The target is a MerR family transcriptional regulator from Brevibacterium. The site is an arginine-rich patch made up of a helix, the loop and strands that follow it, and parts of nearby helices.

Target sequence: MHIYLADRRYFVKRTGGKLLEEFFAVVGASRGRTFSISVVAEMTGMGVQTLRQYESRGLVAPSRTNGGTRRYNRGDIARLRRVRELVDMGANLASIGIILDLQDENDSLRYELRRTQ

Starting antibody Fv: VH: DVQLQESGPSLVKPSQTLSLTCSVTGDTYGVGQLSWIRKFPGNRLEYMGYVHIKGNTYYNPSLKSRISITRDTSKNQYYLDLNSVTTEDTATYYCANTVEGYWGQGTLVTVSA VL: DIVLTQSPATLSVTPGNSVSLSCRASQSVDNELHWYQQKSHESPRLLIKFASTLVSGIPSRFSGSGSGTDFTLSINSVETEDFGMYFCQQDYSSRSTFGGGTKLEIK

Backbone model:
């Protein structure tokens, strides 16, 4: 289960979403694993500058090592997927921030509603 | 557009806590991370740390035991607390989102008896 | 910490001439190196991000180049409004650091 992570030849950035979707699927199954910004950029095609902009806009919040290097976990990657889907729908980053906040609030309210039942 | 504005005391006595506020106005959805930077006499810039809208923080290790950076989500305000100040903390303090290039005007804080 | 060394400390130039400012990092920062201008009594102004990306609204006479440890800010045909301090910043690490600055002044 290390083909794409152990041999970078298999992590070839391609056009289209097929390789990107495989990346998200494998990350979803890889609980506890974290990735550097350069690895996430290479695998997703989002670019380091784009990932930094998403962080600065509050769309993603990766953790840091003791040396200060960014680490993206499974939740961060899932959030990047949500951002990408909204970009593909034509939303600008300001709208995406609002949508993500509303979705998060809705999820919180639905969780609380289920607890009272 | 986004506007950042620092506020707080211009004079603080040694051993006290320096407390500053950064108020964010305009398109507040453009600011998801807020940094504090200070400029010492002699034009040396020091990155102090940041707080992210999701709660993550980073503090410069040289300040880690003395610094706190926090956020009030309801007010679009960010706060810097620097404990146990000395005259070496005299500087102009800026709040900024450095990735997007938004900077406050800066506020000079003098630490003296 | 990653030390950024800017040179020269002061650069005197006649308006209309071109200049280059150097920033050297003590270790690789890939392309996560940014350039700022700061005039007297003003906040830093971001000019170039990620080594070479010109920020929207900045005149095209500004350009950046380099990667890894050696970076250059170039100003083609310096104008009187360009005089002031120039700083480089790295944020490759969360321990972001700034260079000591280069003062650009009129010859």
């Amino acid at each position: 289960m290390h083909i794409y992570l152990a041999d970078r030849r298999y992590f070839v950035k391609r056009t289209g979403g097929k390789l990107l979707e495989e990346f998200f699927a494998v990350v979803g199954a890889s609980r506890g694993r974290t990735f550097s910004i350069s690895v996430v950029a290479e695998m997703t095609g989002m670019g380091v500058q784009t990932l930094r902009q998403y962080e600065s806009r509050g769309l993603v919040a990766p953790s840091r090592t003791n040396g200060g290097t960014r680490r993206y976990n499974r939740g961060d990657i899932a959030r990047l997927r949500r951002v990408r889907e909204l970009v593909d729908m034509g939303a600008n980053l300001a709208s995406i921030g609002i949508i993500l906040d509303l979705q998060d609030e809705n999820d919180s309210l639905r969780y609380e509603l289920r607890r009272t039942q | 557009d986004v506007q950042l504005q620092e506020s707080g005391p211009s004079l603080v006595k040694p051993s006290q806590t320096l407390s500053l506020t950064c108020s964010v106005t305009g398109d507040t959805y453009g600011v998801g991370q807020l940094s504090w930077i200070r400029k010492f006499p002699g034009n040396r810039l020091e990155y102090m740390g940041y707080v992210h809208i999701k709660g993550n923080t980073y503090y410069n290790p040289s300040l880690k035991s003395r610094i706190s950076i926090t956020r009030d989500t309801s007010k679009n305000q960010y706060y810097l607390d620097l404990n146990s100040v000395t005259t070496e903390d005299t500087a102009t303090y800026y709040c900024a989102n450095t990735v997007e290039g938004y900077w406050g005007q800066g506020t000079l804080v003098t630490v003296s008896a | 910490d990653i030390v950024l060394t800017q040179s020269p400390a002061t650069l005197s130039v006649t308006p209309g001439n071109s200049v280059s400012l150097s920033c050297r990092a003590s270790q690789s920062v890939d392309n996560e190196l940014h350039w700022y201008q700061q005039k007297s009594h003003e906040s830093p102004r971001l000019l170039i991000k990620f080594a070479s990306t010109l920020v929207s609204g900045i005149p095209s006479r500004f350009s950046g180049s380099g990667s890894g440890t050696d970076f250059t800010l170039s100003i083609n045909s310096v104008e009187t409004e360009d005089f002031g301090m120039y700083f480089c910043q790295q944020d490759y690490s969360s321990r972001s650091t700034f260079g000591g600055g280069t003062k650009l002044e009129i010859k």

All structures and outcomes here were computed, not measured. Binder residues are marked HC (heavy chain) or LC (light chain) and numbered sequentially along each chain, rather than by an antibody scheme. Each variant was compared with the parent sequence, meaning the best design up to that point.

## HC Y50L

HC Y50, in CDR-H2, lay against target R64 and hydrogen-bonded to it. The Y50L form was predicted to grip the target less tightly and was dropped. It had no reliable pose, so the reason is a guess: leucine lacks both the hydroxyl and the flat ring that suit an arginine partner.

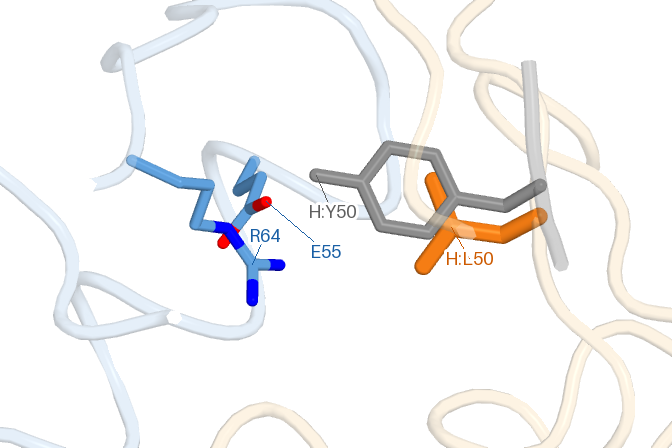
HC Y50L near target E55 and R64, with the old side chain gray, the new one orange and target residues blue. The close-ups each come from a single predicted structure, whose polar contacts are dashed; the description keeps to bonds found in a majority of the models.

## HC Y50F/N56F

This variant removed the hydroxyl facing target R64 and replaced HC N56, which hydrogen-bonded to the backbone of target A61 and P62. As a result of the pair, predicted affinity decreased, and the parent stood. The binding mode was uncertain. Phenylalanine cannot make either residue's side-chain hydrogen bonds, but neither mutation can be blamed separately.

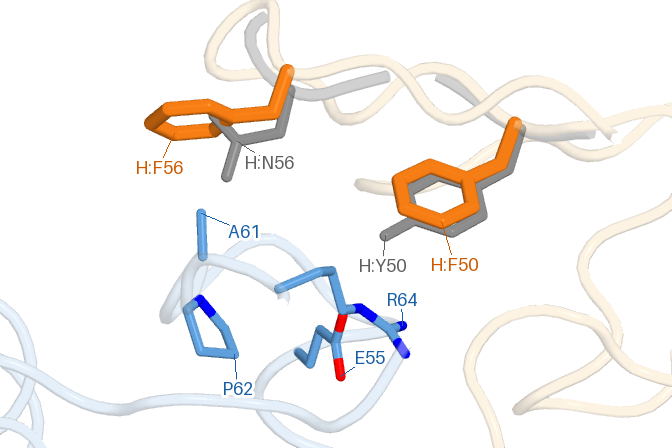
HC Y50F/N56F laid onto the parent's pose, with target E55, A61, P62 and R64.

## HC G32A

HC G32, in CDR-H1, bonded backbone to backbone with target S56. With G32A, the binder likely ranked below the parent in predicted binding, so glycine stayed. The model could not place this variant with confidence. A methyl group may crowd such a close approach, or the loop may need glycine's backbone freedom.

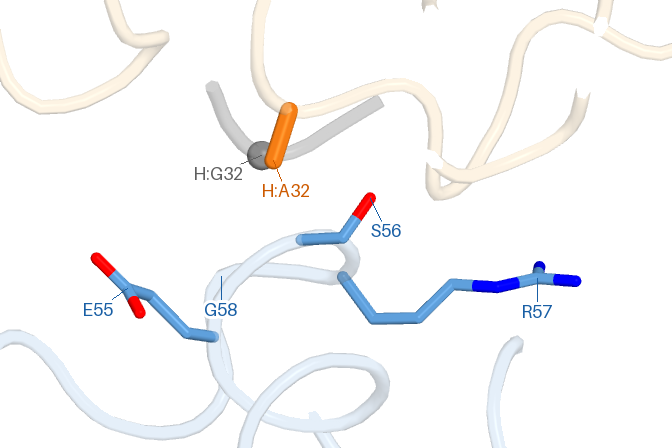
HC G32A beside target E55, S56, R57 and G58.

## HC Y50K

Here lysine replaced the tyrosine that met target R64. For the Y50K variant, computed affinity fell relative to the parent, and tyrosine was retained. No dependable pose emerged. A positive charge near arginine is plausibly unfavorable, though what all the variants at this position shared was the loss of tyrosine's hydroxyl.

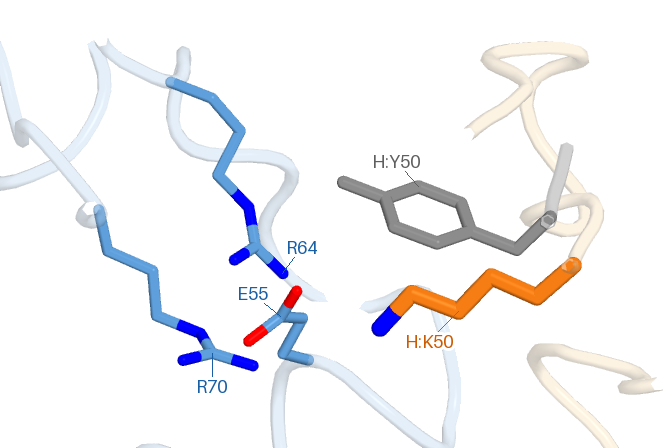
HC Y50K with target E55, R64 and R70.

## LC S94L

LC S94, in CDR-L3, rested against target R64 and G68, and its backbone bonded to that of G68. The S94L form was expected to hold the target less tightly and was set aside. Its contacts could not be trusted, but leucine may be too bulky where the backbones meet.

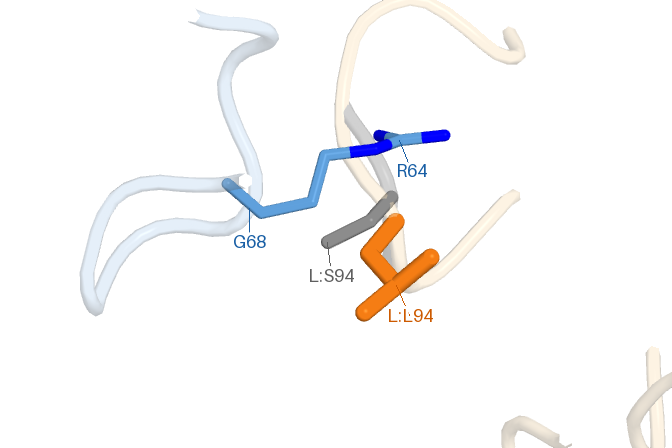
LC S94L next to target R64 and G68.

## LC S94A

The same serine, against target R64 and G68, was changed to alanine. As a result, modelled affinity increased, and S94A entered the parent sequence.

Alanine preserved the packing and the backbone bond. Elsewhere, LC E32 gained a salt bridge to target R70, and LC Y92 settled against target T69. Taken with the leucine result, this suggests that the position needs a small side chain and no hydroxyl, perhaps so that the light chain can sit more snugly.

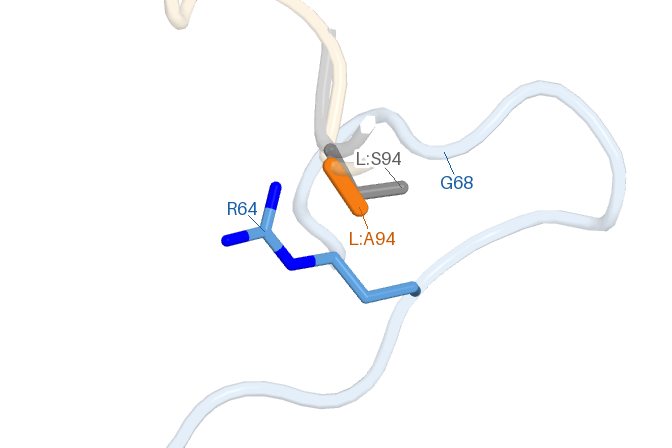
LC S94A next to target R64 and G68.

## HC K54R

In the updated parent, HC K54 of CDR-H2 touched target A61, formed a salt bridge with target D101 and sat near the like charge of target R79. With K54R, the binder likely ranked above the parent in predicted binding, and the mutation was kept.

Arginine lay against target V60, A61 and R79. The salt bridge was gone and the like charge remained close, so charge pairing does not explain the gain. Broader contact from the flat guanidinium group may have outweighed those costs.

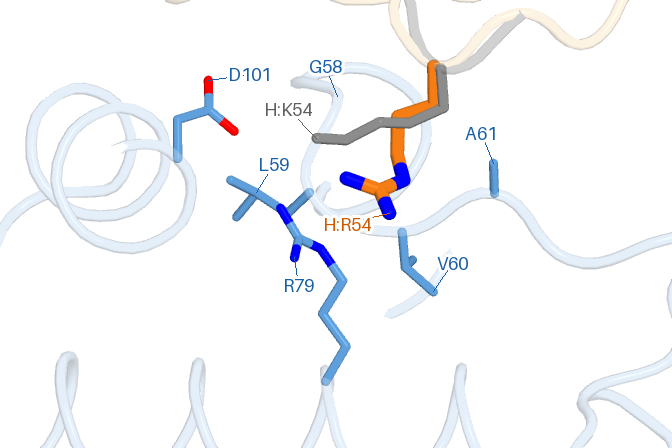
HC K54R among target V60, A61, R79 and D101.

## HC Q33M

HC Q33, in CDR-H1, engaged target S56 through a backbone-to-backbone hydrogen bond. For the Q33M variant, predicted affinity rose over the parent's, and methionine was carried forward.

The backbone bond survived, and the residue now also nestled against target E55 and S56. Flexible, nonpolar methionine probably filled space at the end of the helix without burying a polar amide.

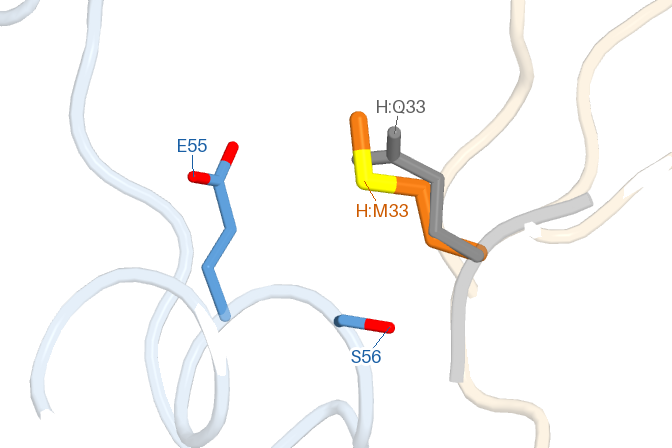
HC Q33M beside target E55 and S56.

## HC V99S

HC V99, in CDR-H3, pressed against target R52 and S56, a helical turn apart. The V99S form was modelled as binding less tightly and was discarded.

Serine only grazed those residues, and LC Y92 lost its contact with target T69. The smaller side chain probably left this part of the helix poorly covered.

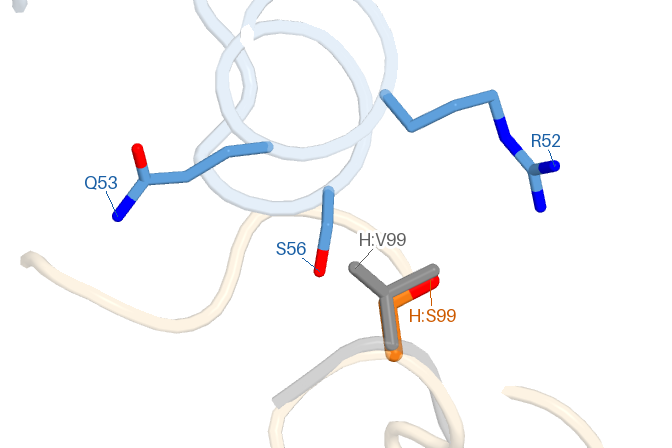
HC V99S facing target R52, Q53 and S56.

## HC V99T

Threonine next replaced the same valine over target R52 and S56. Predicted affinity held after this change, and the parent was left as it was.

Threonine maintained the contacts with both residues. It is branched like valine but has a hydroxyl like serine, so shape seemed to matter more here than polarity.

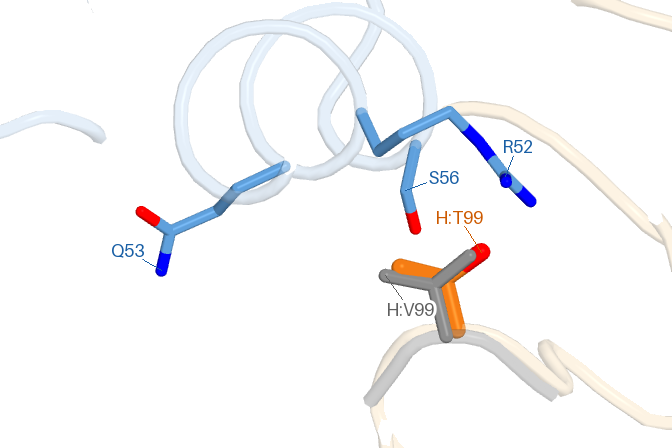
HC V99T facing target R52, Q53 and S56.

## HC G30K

HC G30, in CDR-H1, made only glancing contact with target S56 and R57. With G30K, the design likely ranked above the parent as a predicted binder, and it became the new parent.

Lysine lay along target R57, while HC Y29 lost contact with target I98. Since lysine and arginine are both positive, the benefit more plausibly came from lysine's long hydrocarbon stem, or a shift of the loop, than from its charge.

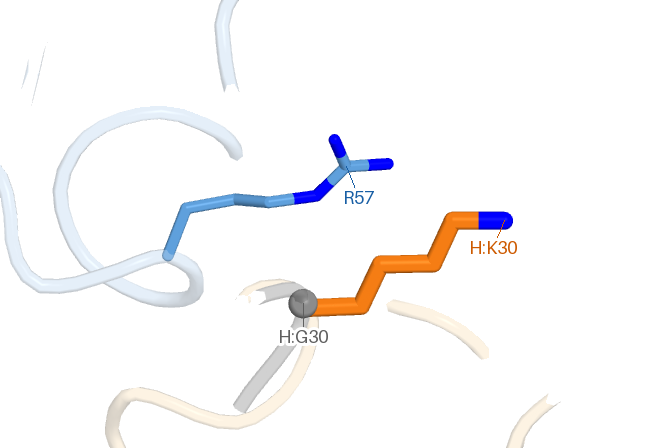
HC G30K alongside target R57.

## HC V99T/LC E32D

This variant combined threonine in place of the valine on target R52 and S56 with a shorter acid at LC E32, the CDR-L1 residue salt-bridged to target R52 and R70. As a result of the pair, computed affinity increased, and both mutations were adopted.

Both positions kept their partners. HC E100 gained a hydrogen bond to target S56, while HC N97 lost its bond to that side chain. V99T had been neutral in an earlier parent, which hints that aspartate helped, perhaps by holding the arginines with a less flexible side chain. However, E32D was never tested alone, and the gain may have needed both.

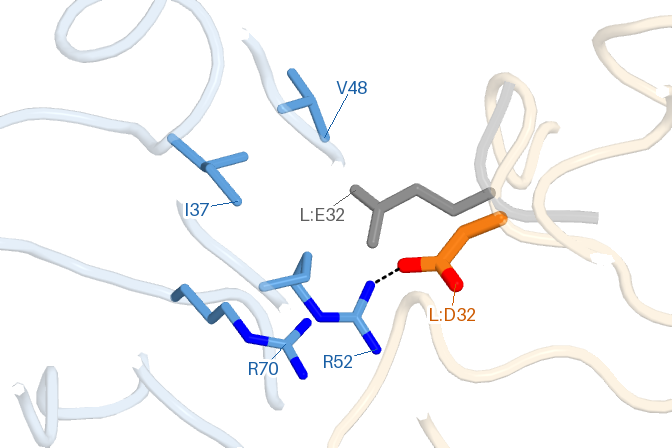
LC E32D with target I37, V48, R52 and R70.

## HC M33F

HC M33 leaned on target E55 and S56 and bonded to the S56 backbone. For the M33F variant, expected affinity fell below the parent's, so methionine remained.

Phenylalanine still touched target S56 but lost the E55 contact and the backbone bond. The hydrogen bond to the S56 side chain also moved from HC E100 back to HC N97. The rigid ring probably could not fit as the flexible glutamine and methionine had.

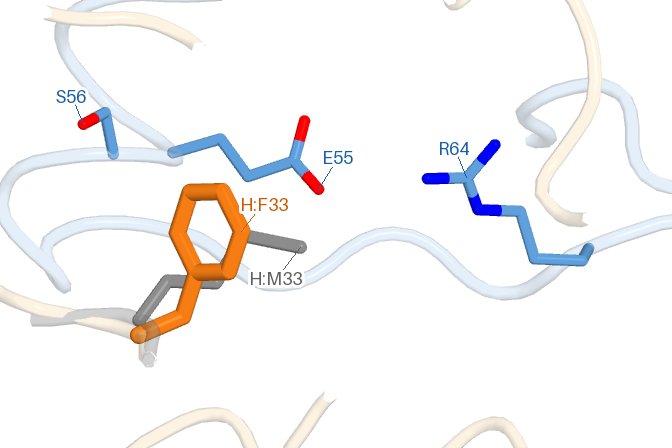
HC M33F near target E55, S56 and R64.

## LC Y92K

LC Y92, in CDR-L3, rested on target T69. The Y92K form was predicted to grip about as tightly as the parent and was not adopted.

Lysine merely brushed target R64, G68, T69 and R70. The contacts do not explain the tie, though the tyrosine's packing may simply have contributed little.

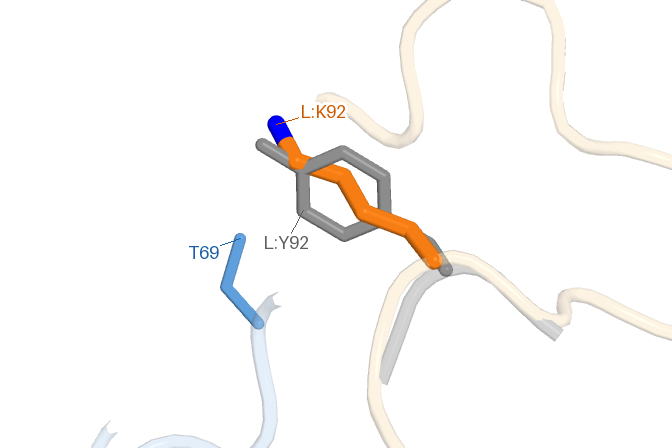
LC Y92K beside target T69.

## LC F50E

LC F50, in CDR-L2, covered target Q49 and R52. As a result of F50E, modelled affinity decreased, and phenylalanine was kept.

Glutamate still touched target Q49 and formed a salt bridge with R52. However, target R70 lost its salt bridge to LC D32 and its backbone hydrogen bond with LC D91. Those acids already served R52, so another probably added too little to repay the lost ring and the disturbed network.

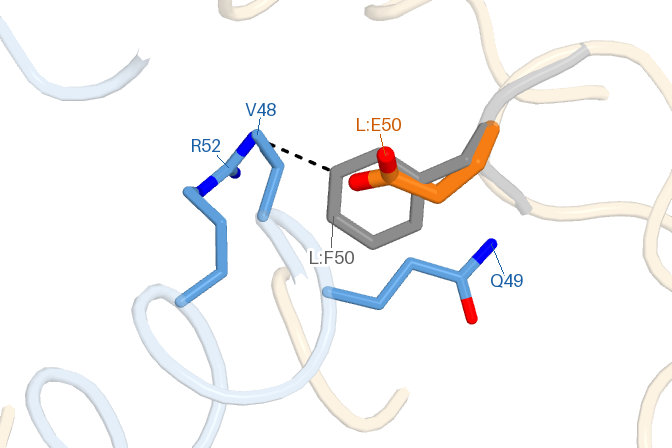
LC F50E with target V48, Q49 and R52.

## HC E100R/LC F50I

HC E100, in CDR-H3, hydrogen-bonded to target S56 and formed a salt bridge with target R57, while LC F50 lay over target Q49 and R52. With both mutations, the binder likely ranked far below the parent in predicted binding, and neither was kept.

No credible pose was found. Reversing the charge beside target R57 would be expected to cause repulsion, and isoleucine lacks a flat aromatic face, but their shares of the loss cannot be separated.

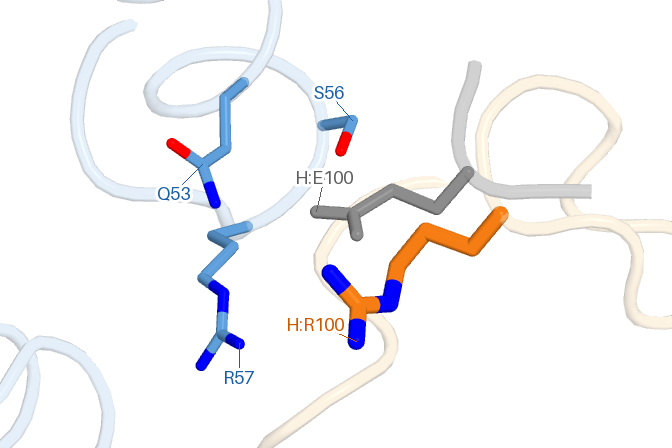
HC E100R near target Q53, S56 and R57.

## The final design and what the target wants

The best design carried HC G30K/Q33M/K54R/V99T and LC E32D/S94A. It ranked far above the start in predicted binding, and its interface was modelled with confidence.

Final sequence: VH: DVQLQESGPSLVKPSQTLSLTCSVTGDTYKVGMLSWIRKFPGNRLEYMGYVHIRGNTYYNPSLKSRISITRDTSKNQYYLDLNSVTTEDTATYYCANTTEGYWGQGTLVTVSA VL: DIVLTQSPATLSVTPGNSVSLSCRASQSVDNDLHWYQQKSHESPRLLIKFASTLVSGIPSRFSGSGSGTDFTLSINSVETEDFGMYFCQQDYSARSTFGGGTKLEIK

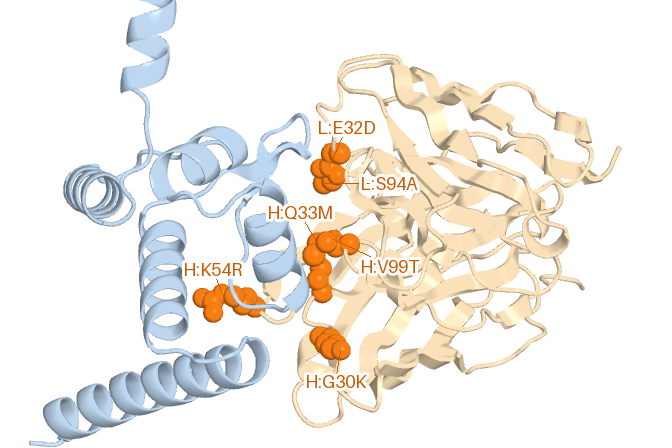
The whole final complex, with the target pale blue, the binder pale orange and side chains that differ from the start as orange spheres.

The predictions favored acids placed against the target's arginines: LC D32 and LC D91 around R52 and R70, and HC E100 at R57. They also favored an aromatic ring at LC 50 over target Q49 and R52, and tyrosine at HC 50 to bond with target R64. Hydrogen bonds to the target's backbone ran across the site, from HC G32, M33 and N97 to S56, from HC H52 and N56 to the stretch between E55 and A61, and from LC S93 and A94 to G67 and G68. Several of these residues were never varied.

Around those contacts, fit appeared to decide the outcome. The models preferred glycine at HC 32, alanine at LC 94, flexible methionine at HC 33, and branched valine or threonine at HC 99. Long side chains at HC 30 and HC 54 added contact even though they carried the same charge as their target neighbors.

The predictions argued against extra bulk where the backbones meet, shrinking HC 99 to serine, replacing HC Y50, and trading the ring of LC F50 for another acid. Reversing the charge of HC E100 and removing the amide of HC N56 also looked risky, although each was tested only alongside another mutation.